Designing an antibody against an Actinomycetes cupin domain-containing protein

The target is a cupin domain-containing protein from Actinomycetes: MDLGVWEMTEGGMYDTEADEVFVVLSGRATVQFLSPGGSVESVQELGPHTLMRLTAGTRTRWDVTQTLRKIYLTAPGG

The starting antibody Fv, with heavy (HC) and light (LC) chains numbered sequentially, is: VH: EVQLVQSGAEVKKPGSSVKVSCKASGYTFTRYAMHWVRQAPGQGLEWIGYIKPSIGYTKYAQKFQGRVTLTSDKSTSTAYMELSSLRSEDTAVYYCARQQKGHNNMDVWGQGTTVTVSS VL: DIQMTQSPSSLSASVGDRVTITCRASEHVKSYLSWYQQKPGKVPKLLIYNTKKLQEGVPSRFSGSGSGTDFTLTISSLQPEDVATYYCQHGDIDSYTFGQGTRLEIK

The two are predicted to dock like this:
């Protein structure tokens, strides 16, 4: 089990996720969960105290409006 | 300091394969995607693909689909690019490049590996 | 895949000139644009990310702007060390695309 802190400054990115659980320490963002074809399947708002789980292989779009910091837990080597 | 050190130059015959290595140091290898980009003599930059070492996820440019394989070895913090069925137009400098955290771009580049394909 | 077309393909300008390089996407980009500088004989270097943010260590004479399909890189006062080829770049999960490059020389 790997534990760490992750930070992303204002901006946006598309990503493919690993298995992860996280809690937001500070900042503001949204995460869009995408179909294989790129359609938005759901959207989650992120702010302080948000607890969230990511599943490996999930396609996402992150949009950060205030620098996001999160504590995350992942499998070793992830 | 963050470094990407690539394997040395290769001279290959048409129809063969080449495998280029890229050893990362100075950061947590599994937390960044690694890209491969090539540049033929006098030409621009051409994206080949990327690998996410944490989950083994790869994505390839359509042009290289079926000819390129990206792999990584987490224990040695090394990424590999293998390109098969080589042609003379594959002559280029091949770069590995680390994806910038939180962005869809590349902030650290290897020194490049020259691959020459000639008969 | 989104195609990125830069213009001009090459240009010459004098020291002190304001230089503008454009990058046009074949369709509306939903991500941010990056710019790279590649000096002769050197590896590419990230110059601007997030369309307009300067990478650490990049001089303030460089700036970026744009949205949608049209983006620009501006050098407010050209310096001799700015001789390079400049590339725009867009990326998402499925593909990353560079413009064909703009070669900048001092005349």
């Amino acid at each position: 089990m790997d534990l760490g802190v992750w930070e992303m400054t204002e901006g946006g990115m598309y990503d493919t996720e690993a298995d992860e659980v996280f809690v937001v320490l500070s900042g503001r963002a949204t995460v869009q969960f995408l179909s294989p074809g790129g359609s938005v399947e759901s959207v989650q708002e992120l702010g302080p105290h948000t607890l969230m789980r990511l599943t490996a292989g999930t396609r996402t779009r992150w949009d950060v409006t205030q620098t996001l910091r999160k504590i995350y837990l992942t499998a070793p080597g992830g | 300091e963050v470094q990407l050190v690539q394997s040395g130059a290769e001279v290959k015959k048409p129809g063969s394969s080449v495998k280029v290595s890229c050893k990362a140091s100075g950061y947590t290898f599994t937390r960044y995607a690694m890209h491969w980009v090539r540049q033929a003599p006098g030409q621009g930059l051409e994206w080949i693909g990327y690998i996410k070492p944490s989950i083994g996820y790869t994505k390839y440019a359509q042009k290289f689909q079926g000819r390129v394989t990206l792999t990584s070895d987490k224990s040695t913090s090394t990424a590999y690019m293998e390109l098969s069925s080589l042609r003379s137009e594959d002559t280029a400098v091949y770069y590995c490049a680390r994806q910038q955290k939180g962005h869809n771009n590349m902030d650290v580049w290897g020194q490049g590996t020259t691959v020459t394909v000639s008969s | 895949d989104i195609q990125m077309t830069q213009s001009p393909s090459s240009l010459s300008a004098s020291v002190g000139d304001r230089v503008t390089i454009t990058c046009r996407a074949s369709e509306h980009v939903k991500s941010y644009l990056s710019w790279y500088q590649q000096k002769p004989g050197k590896v590419p270097k990230l110059l601007i990310y997030n369309t307009k943010k300067l990478q650490e260590g990049v001089p303030s004479r460089f700036s970026g702007s744009g949205s949608g399909t049209d983006f620009t890189l501006t050098i407010s006062s050209l310096q001799p060390e700015d001789v390079a080829t400049y590339y725009c770049q867009h990326g998402d999960i499925d593909s990353y695309t560079f413009g064909q490059g703009t070669r900048l020389e001092i005349k």

All structures and binding effects here come from computation, not measurement.

HC Gly102, in CDR-H3, only grazes the target's Met8, Gly12 and Met13. Does the HC G102P mutant bind more tightly than the starting design, our baseline? No, it is predicted to bind about as tightly. Proline rests against the target's Trp6 and Met8, so a compact ring seems to fit without adding much. The glycine stays.

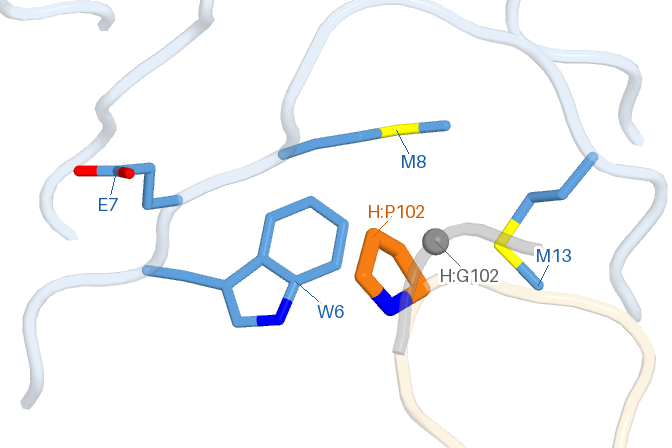
HC G102P near Trp6, Met8 and Met13, with the old side chain gray, the new one orange and target residues blue. Dashes in these pictures mark polar contacts in a single prediction; the discussion ignores those that don't recur across predictions.

LC Ile93, in CDR-L3, lies against the target's Tyr14, Asp15 and Arg59. True or false: LC I93H would cost the antibody some binding? False; it gains predicted binding and becomes the baseline. Histidine keeps those contacts and hydrogen-bonds to the backbone of Asp15 and Thr60. Its ring probably supplies similar bulk while satisfying polar groups that isoleucine cannot.

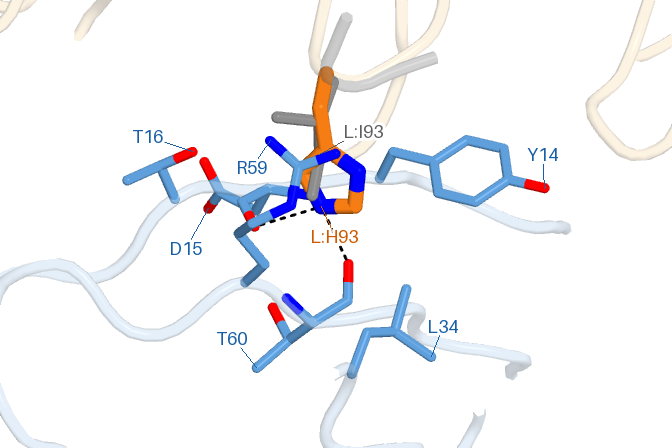
LC I93H near the target's Tyr14, Asp15, Arg59 and Thr60.

HC Tyr57, in CDR-H2, leans on the target's Thr16. Is HC Y57M likely to make the antibody stickier? Yes, the prediction improves, and the mutation is carried forward. Methionine touches the same threonine, while HC Lys59 now sits near the target's like-charged Arg59. These contacts do not explain the gain, though a flexible side chain may fit more comfortably.

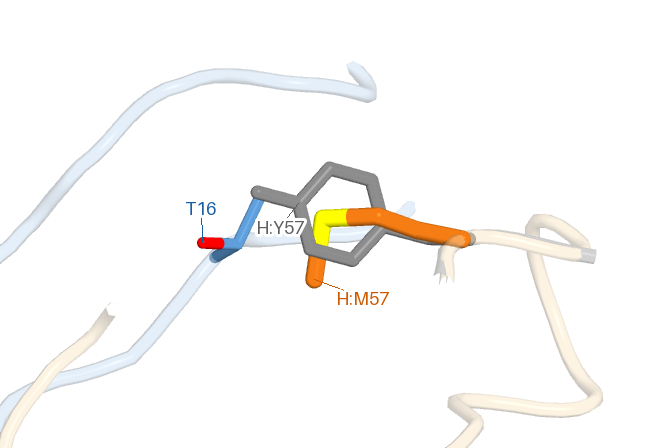
HC Y57M beside the target's Thr16.

In the baseline, HC Arg31 of CDR-H1 lies along the target's Trp6 and Tyr72 and forms a salt bridge with Glu20. Does HC R31T bind more tightly? No, less tightly in the model, so arginine stays. Threonine merely brushes Tyr72, apparently lacking both the length to cover the aromatic rings and the charge to pair with Glu20.

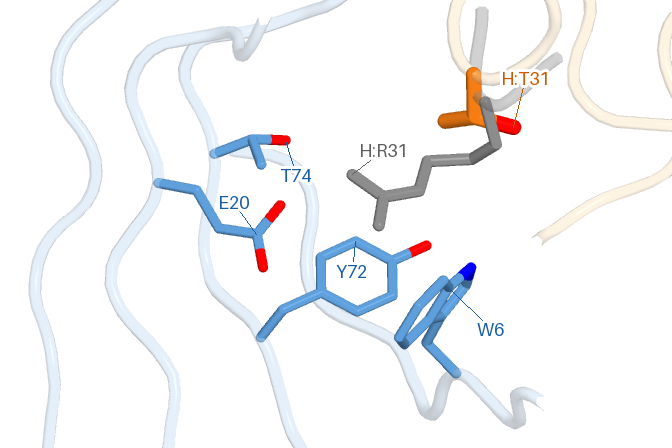
HC R31T near the target's Trp6, Glu20 and Tyr72.

LC His93 contacts the target's Tyr14, Asp15 and Arg59 and bonds to its backbone. Would LC H93S give up some binding? Yes, a great deal by prediction, and histidine is kept. Serine still touches Tyr14 and Asp15 and hydrogen-bonds to Thr16 and Arg59, but the original backbone bonds disappear, as do HC Arg31's contacts with Glu20 and Tyr72. Polarity alone seems insufficient without the ring's size and reach.

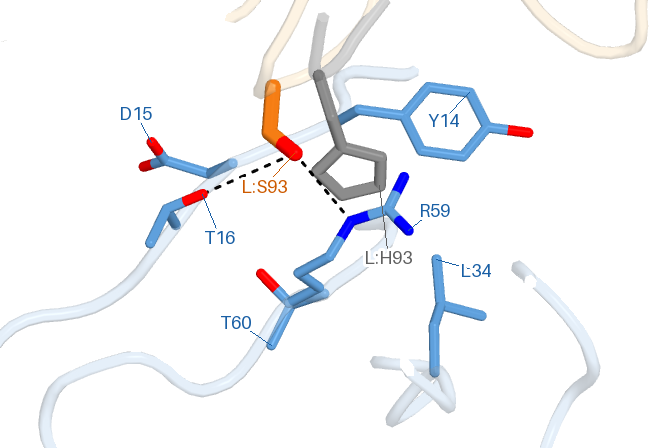
LC H93S near the target's Tyr14, Asp15, Thr16 and Arg59.

LC Asn50, in CDR-L2, sits against the target's Gly11. Should LC N50Y be stickier? Yes, it is expected to be, and it becomes the baseline. Tyrosine covers both Glu10 and Gly11, while LC Lys30 gains a hydrogen bond to Tyr14 and LC Tyr32 reaches Met13. Glycine leaves the backbone exposed, which plausibly suits a flat ring.

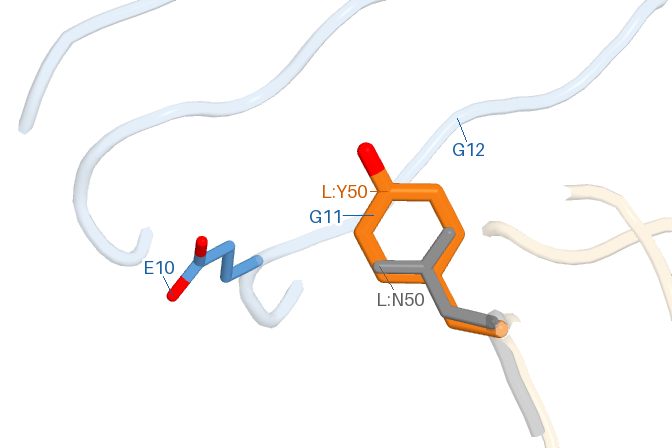
LC N50Y beside the target's Glu10 and Gly11.

LC Tyr32, in CDR-L1, touches the target's Gly12, Met13, Tyr14 and Arg61, and hydrogen-bonds to Arg61 and Asp63. Does LC Y32K tighten binding? No, modelled binding is far weaker, and the mutation is dropped. Lysine finds no lasting partner, and heavy-chain contacts with Trp6 and Thr9 vanish too. The tyrosine probably anchors this region, with its ring for packing and its hydroxyl for bonding.

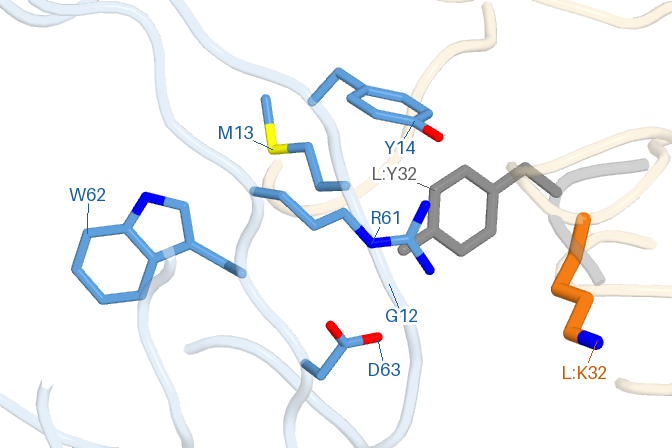
LC Y32K near the target's Gly12, Met13, Tyr14, Arg61 and Asp63.

LC Tyr50 spans the target's Glu10 and Gly11. True or false: LC Y50L would sacrifice binding? True; the predicted loss is large, so tyrosine remains. Leucine touches only Gly11, as asparagine did, and the heavy chain again loses contacts with Trp6 and Thr9. This suggests that the broad ring matters more than hydrophobicity alone.

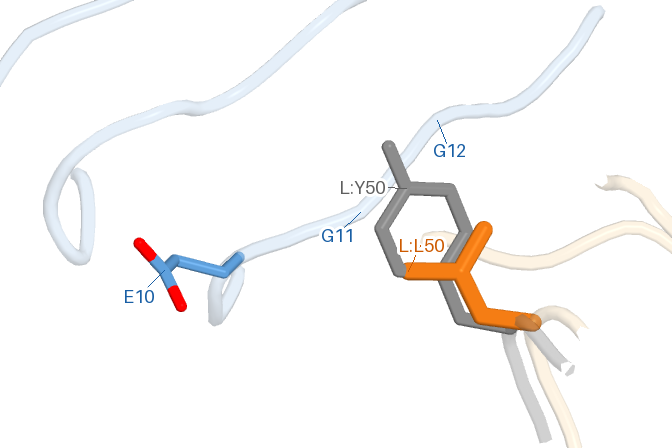
LC Y50L beside the target's Glu10 and Gly11.

HC Ser54, in CDR-H2, meets Gly78 at the end of the target chain. Is HC S54Y likely to be stickier? No, it is computed to be much less sticky, and serine stays. Tyrosine retains the Gly78 contact and adds Ala18, so the contacts offer no clear explanation. The ring may be awkwardly large between these loops.

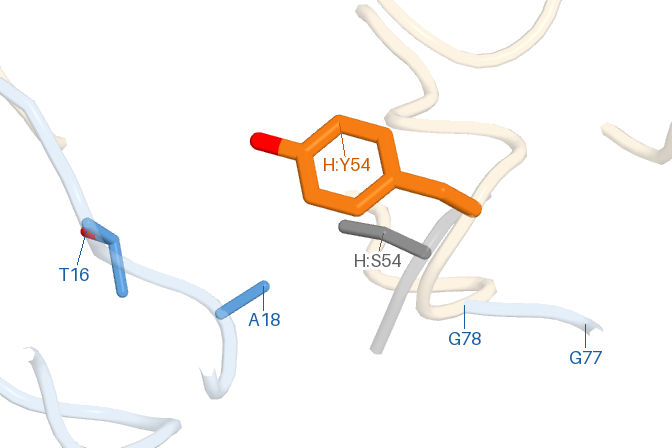
HC S54Y near the target's Ala18, Gly77 and Gly78.

HC Lys59, in CDR-H2, lies close to another positive charge, the target's Arg59. Does HC K59E bind more tightly than the baseline? No, far less tightly in the prediction, and it is set aside. Glutamate does form a salt bridge with Arg59, but HC Arg31 loses Trp6 and Glu20, gaining a hydrogen bond to Tyr72 instead. The local charge pairing may come at the cost of a better fit elsewhere.

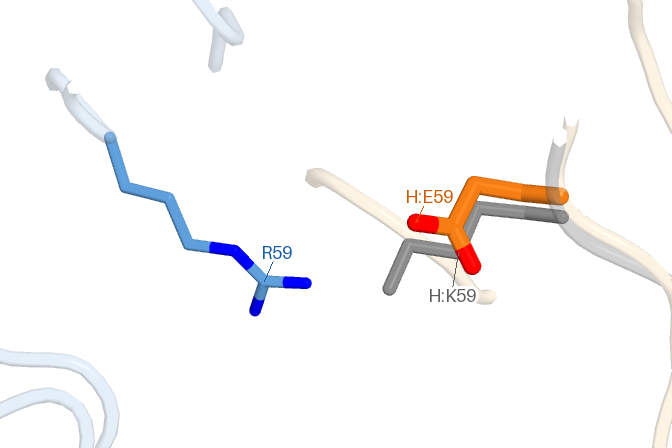
HC K59E beside the target's Arg59.

HC Gly102 sits lightly against the target's Met8, Gly12 and Met13. Would HC G102K cost binding? Yes, the model shows a steep loss, so glycine is retained. Lysine contacts Trp6, Met8 and Met13 and pairs with Asp15, yet HC Arg31 leaves Trp6, HC His103 loses its bond to Thr9, and LC Tyr32 leaves Met13. Since proline is tolerated, the long charged side chain may be displacing its neighbors.

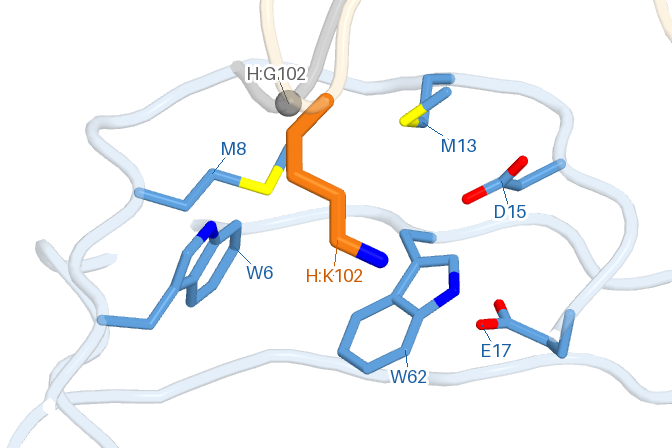
HC G102K near the target's Trp6, Met8, Met13 and Asp15.

HC Asn104, in CDR-H3, rests on the target's Met13 and Tyr14 and hydrogen-bonds to the Tyr14 backbone. Might HC N104Y make the antibody stickier? No, it is predicted to be far less sticky, and asparagine stays. The backbone bond and Met13 contact survive, but the packing against Tyr14 goes, along with LC Lys30's bond to that residue. The ring probably fits poorly where a small polar group sits well.

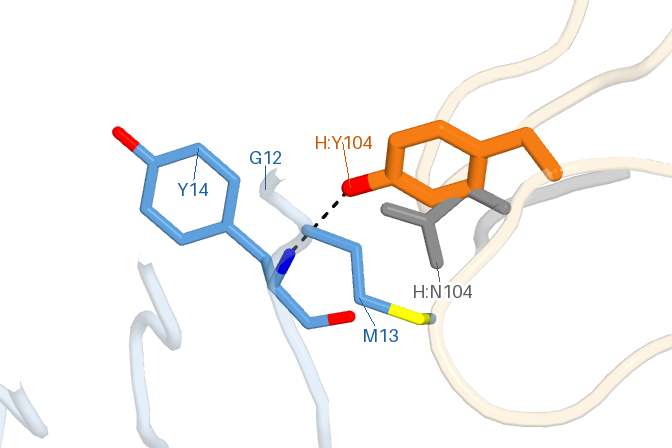
HC N104Y beside the target's Met13 and Tyr14.

HC Ile55, in CDR-H2, makes a nonpolar contact with the target's Ala18. Does HC I55D bind more tightly? No, computed binding falls sharply, so isoleucine remains. Aspartate only skims Ala18, Gly77 and Gly78, and HC Arg31 loses Trp6 and Glu20. Alanine's methyl group presumably offers little to a charged side chain.

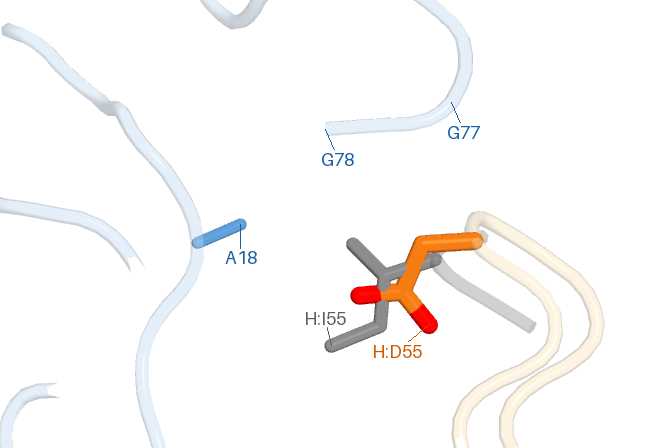
HC I55D near the target's Ala18, Gly77 and Gly78, with the old binder overlaid on the new pose.

True or false: HC I55K, putting a positive charge in place of that same isoleucine against Ala18, would lose binding? True; predicted binding drops heavily, and the baseline stands. Lysine leaves Ala18 and just grazes Gly77 and Gly78, while HC Arg31 suffers the same losses. With both charges disfavored, the nonpolar contact looks important.

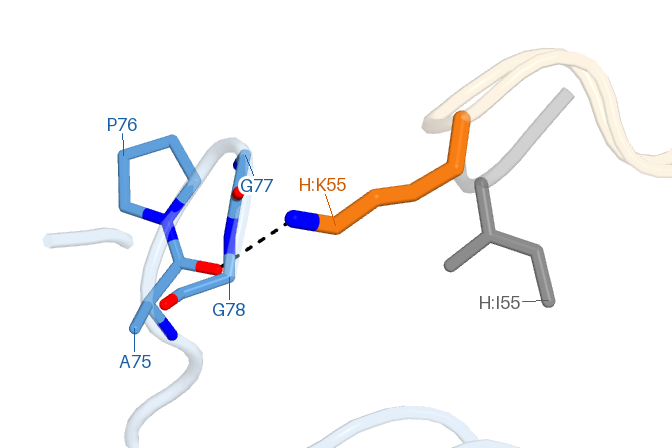
HC I55K near the target's Pro76, Gly77 and Gly78, with the old binder overlaid on the new pose.

LC Gly91, in CDR-L3, has only faint contact with the target's Tyr14. Is LC G91Y likely to be stickier? No, the model makes it less sticky, and glycine is kept. Tyrosine meets Tyr14 and hydrogen-bonds to the Gly12 backbone, but LC Lys30 and LC Asp92 lose Tyr14, and LC Tyr32 loses Met13. It seems to compete for surface that is already well served.

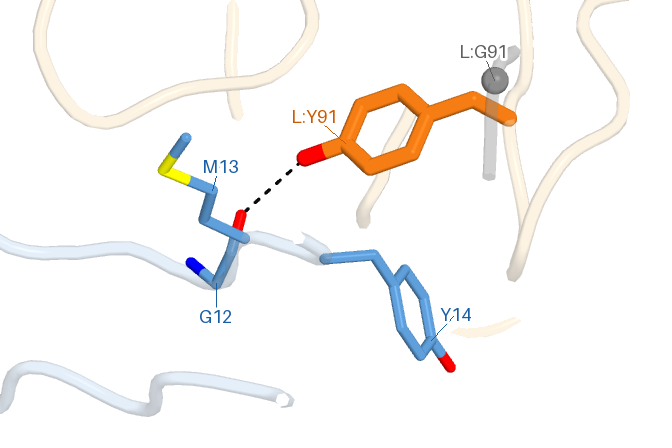
LC G91Y near the target's Gly12, Met13 and Tyr14.

HC Asn104 touches the target's Met13 and Tyr14 and bonds to the latter's backbone. Does HC N104L bind more tightly? No, its predicted binding is far poorer, and it is not adopted. The model cannot place this mutant reliably, so its contacts are unknown. Together with the tyrosine result, this hints that both the size and the polarity of asparagine matter.

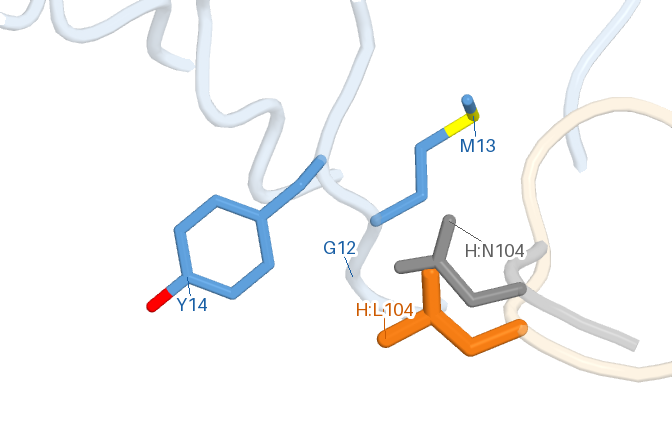
HC N104L near the target's Gly12, Met13 and Tyr14.

LC Lys30, in CDR-L1, hydrogen-bonds to the target's Tyr14 and lies against the like-charged Arg61. Would LC K30Y cost binding? Yes, it loses some in the prediction, so lysine stays. Tyrosine lies against Arg61 and hydrogen-bonds to it, but gives up the bond to Tyr14, which may be worth more than relief of the charge repulsion.

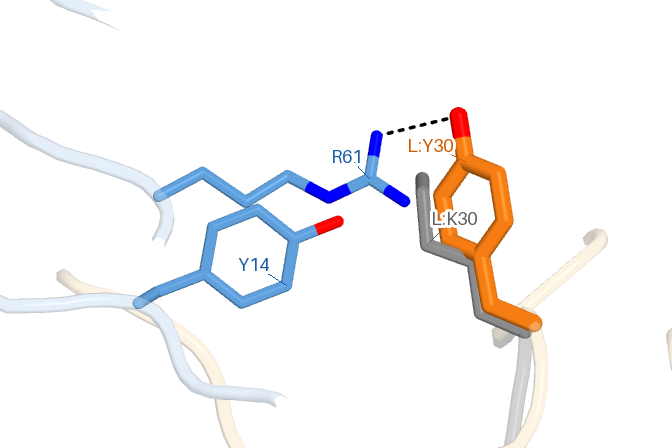
LC K30Y beside the target's Tyr14 and Arg61.

The best design combines HC Y57M with LC N50Y/I93H, and is predicted to bind far better than the start, with a confidently modelled interface: VH: EVQLVQSGAEVKKPGSSVKVSCKASGYTFTRYAMHWVRQAPGQGLEWIGYIKPSIGMTKYAQKFQGRVTLTSDKSTSTAYMELSSLRSEDTAVYYCARQQKGHNNMDVWGQGTTVTVSS VL: DIQMTQSPSSLSASVGDRVTITCRASEHVKSYLSWYQQKPGKVPKLLIYYTKKLQEGVPSRFSGSGSGTDFTLTISSLQPEDVATYYCQHGDHDSYTFGQGTRLEIK

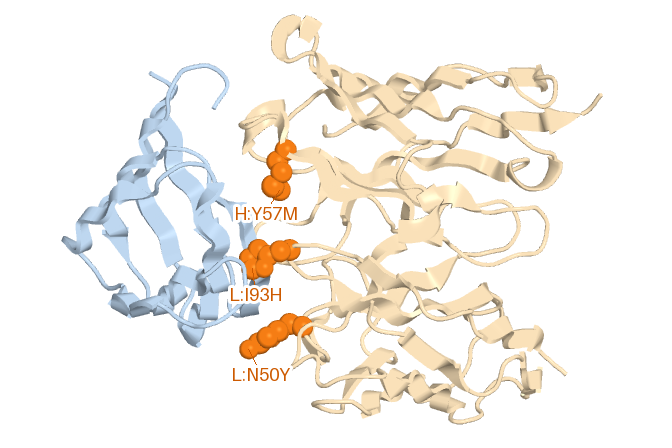
The final complex, with the target pale blue, the antibody pale orange and the mutated side chains as orange spheres.

The predictions favor a binder that covers the target from Glu10 to Thr16 with rings and well-placed hydrogen bonds. That means tyrosine at LC 50 over Glu10 and Gly11, tyrosine at LC 32 between Tyr14 and Arg61, histidine at LC 93 reaching the Asp15 and Thr60 backbone, and a small polar asparagine at HC 104. Alongside, they favor a long, positive arginine at HC 31 for Trp6, Glu20 and Tyr72, nonpolar isoleucine at HC 55 for Ala18, and methionine at HC 57 for Thr16. Salt bridges from HC Lys52 to Asp15, LC Lys53 to Glu10 and LC Asp94 to Arg59 are present but untested by mutation.

The predictions argue against large side chains at HC 54, HC 102, HC 104 and LC 91, and against either charge at HC 55. They also favor keeping HC Lys59 and LC Lys30 despite the nearby target arginines. On this surface, a new contact often comes at the expense of existing ones, so each mutation is best judged across the whole interface.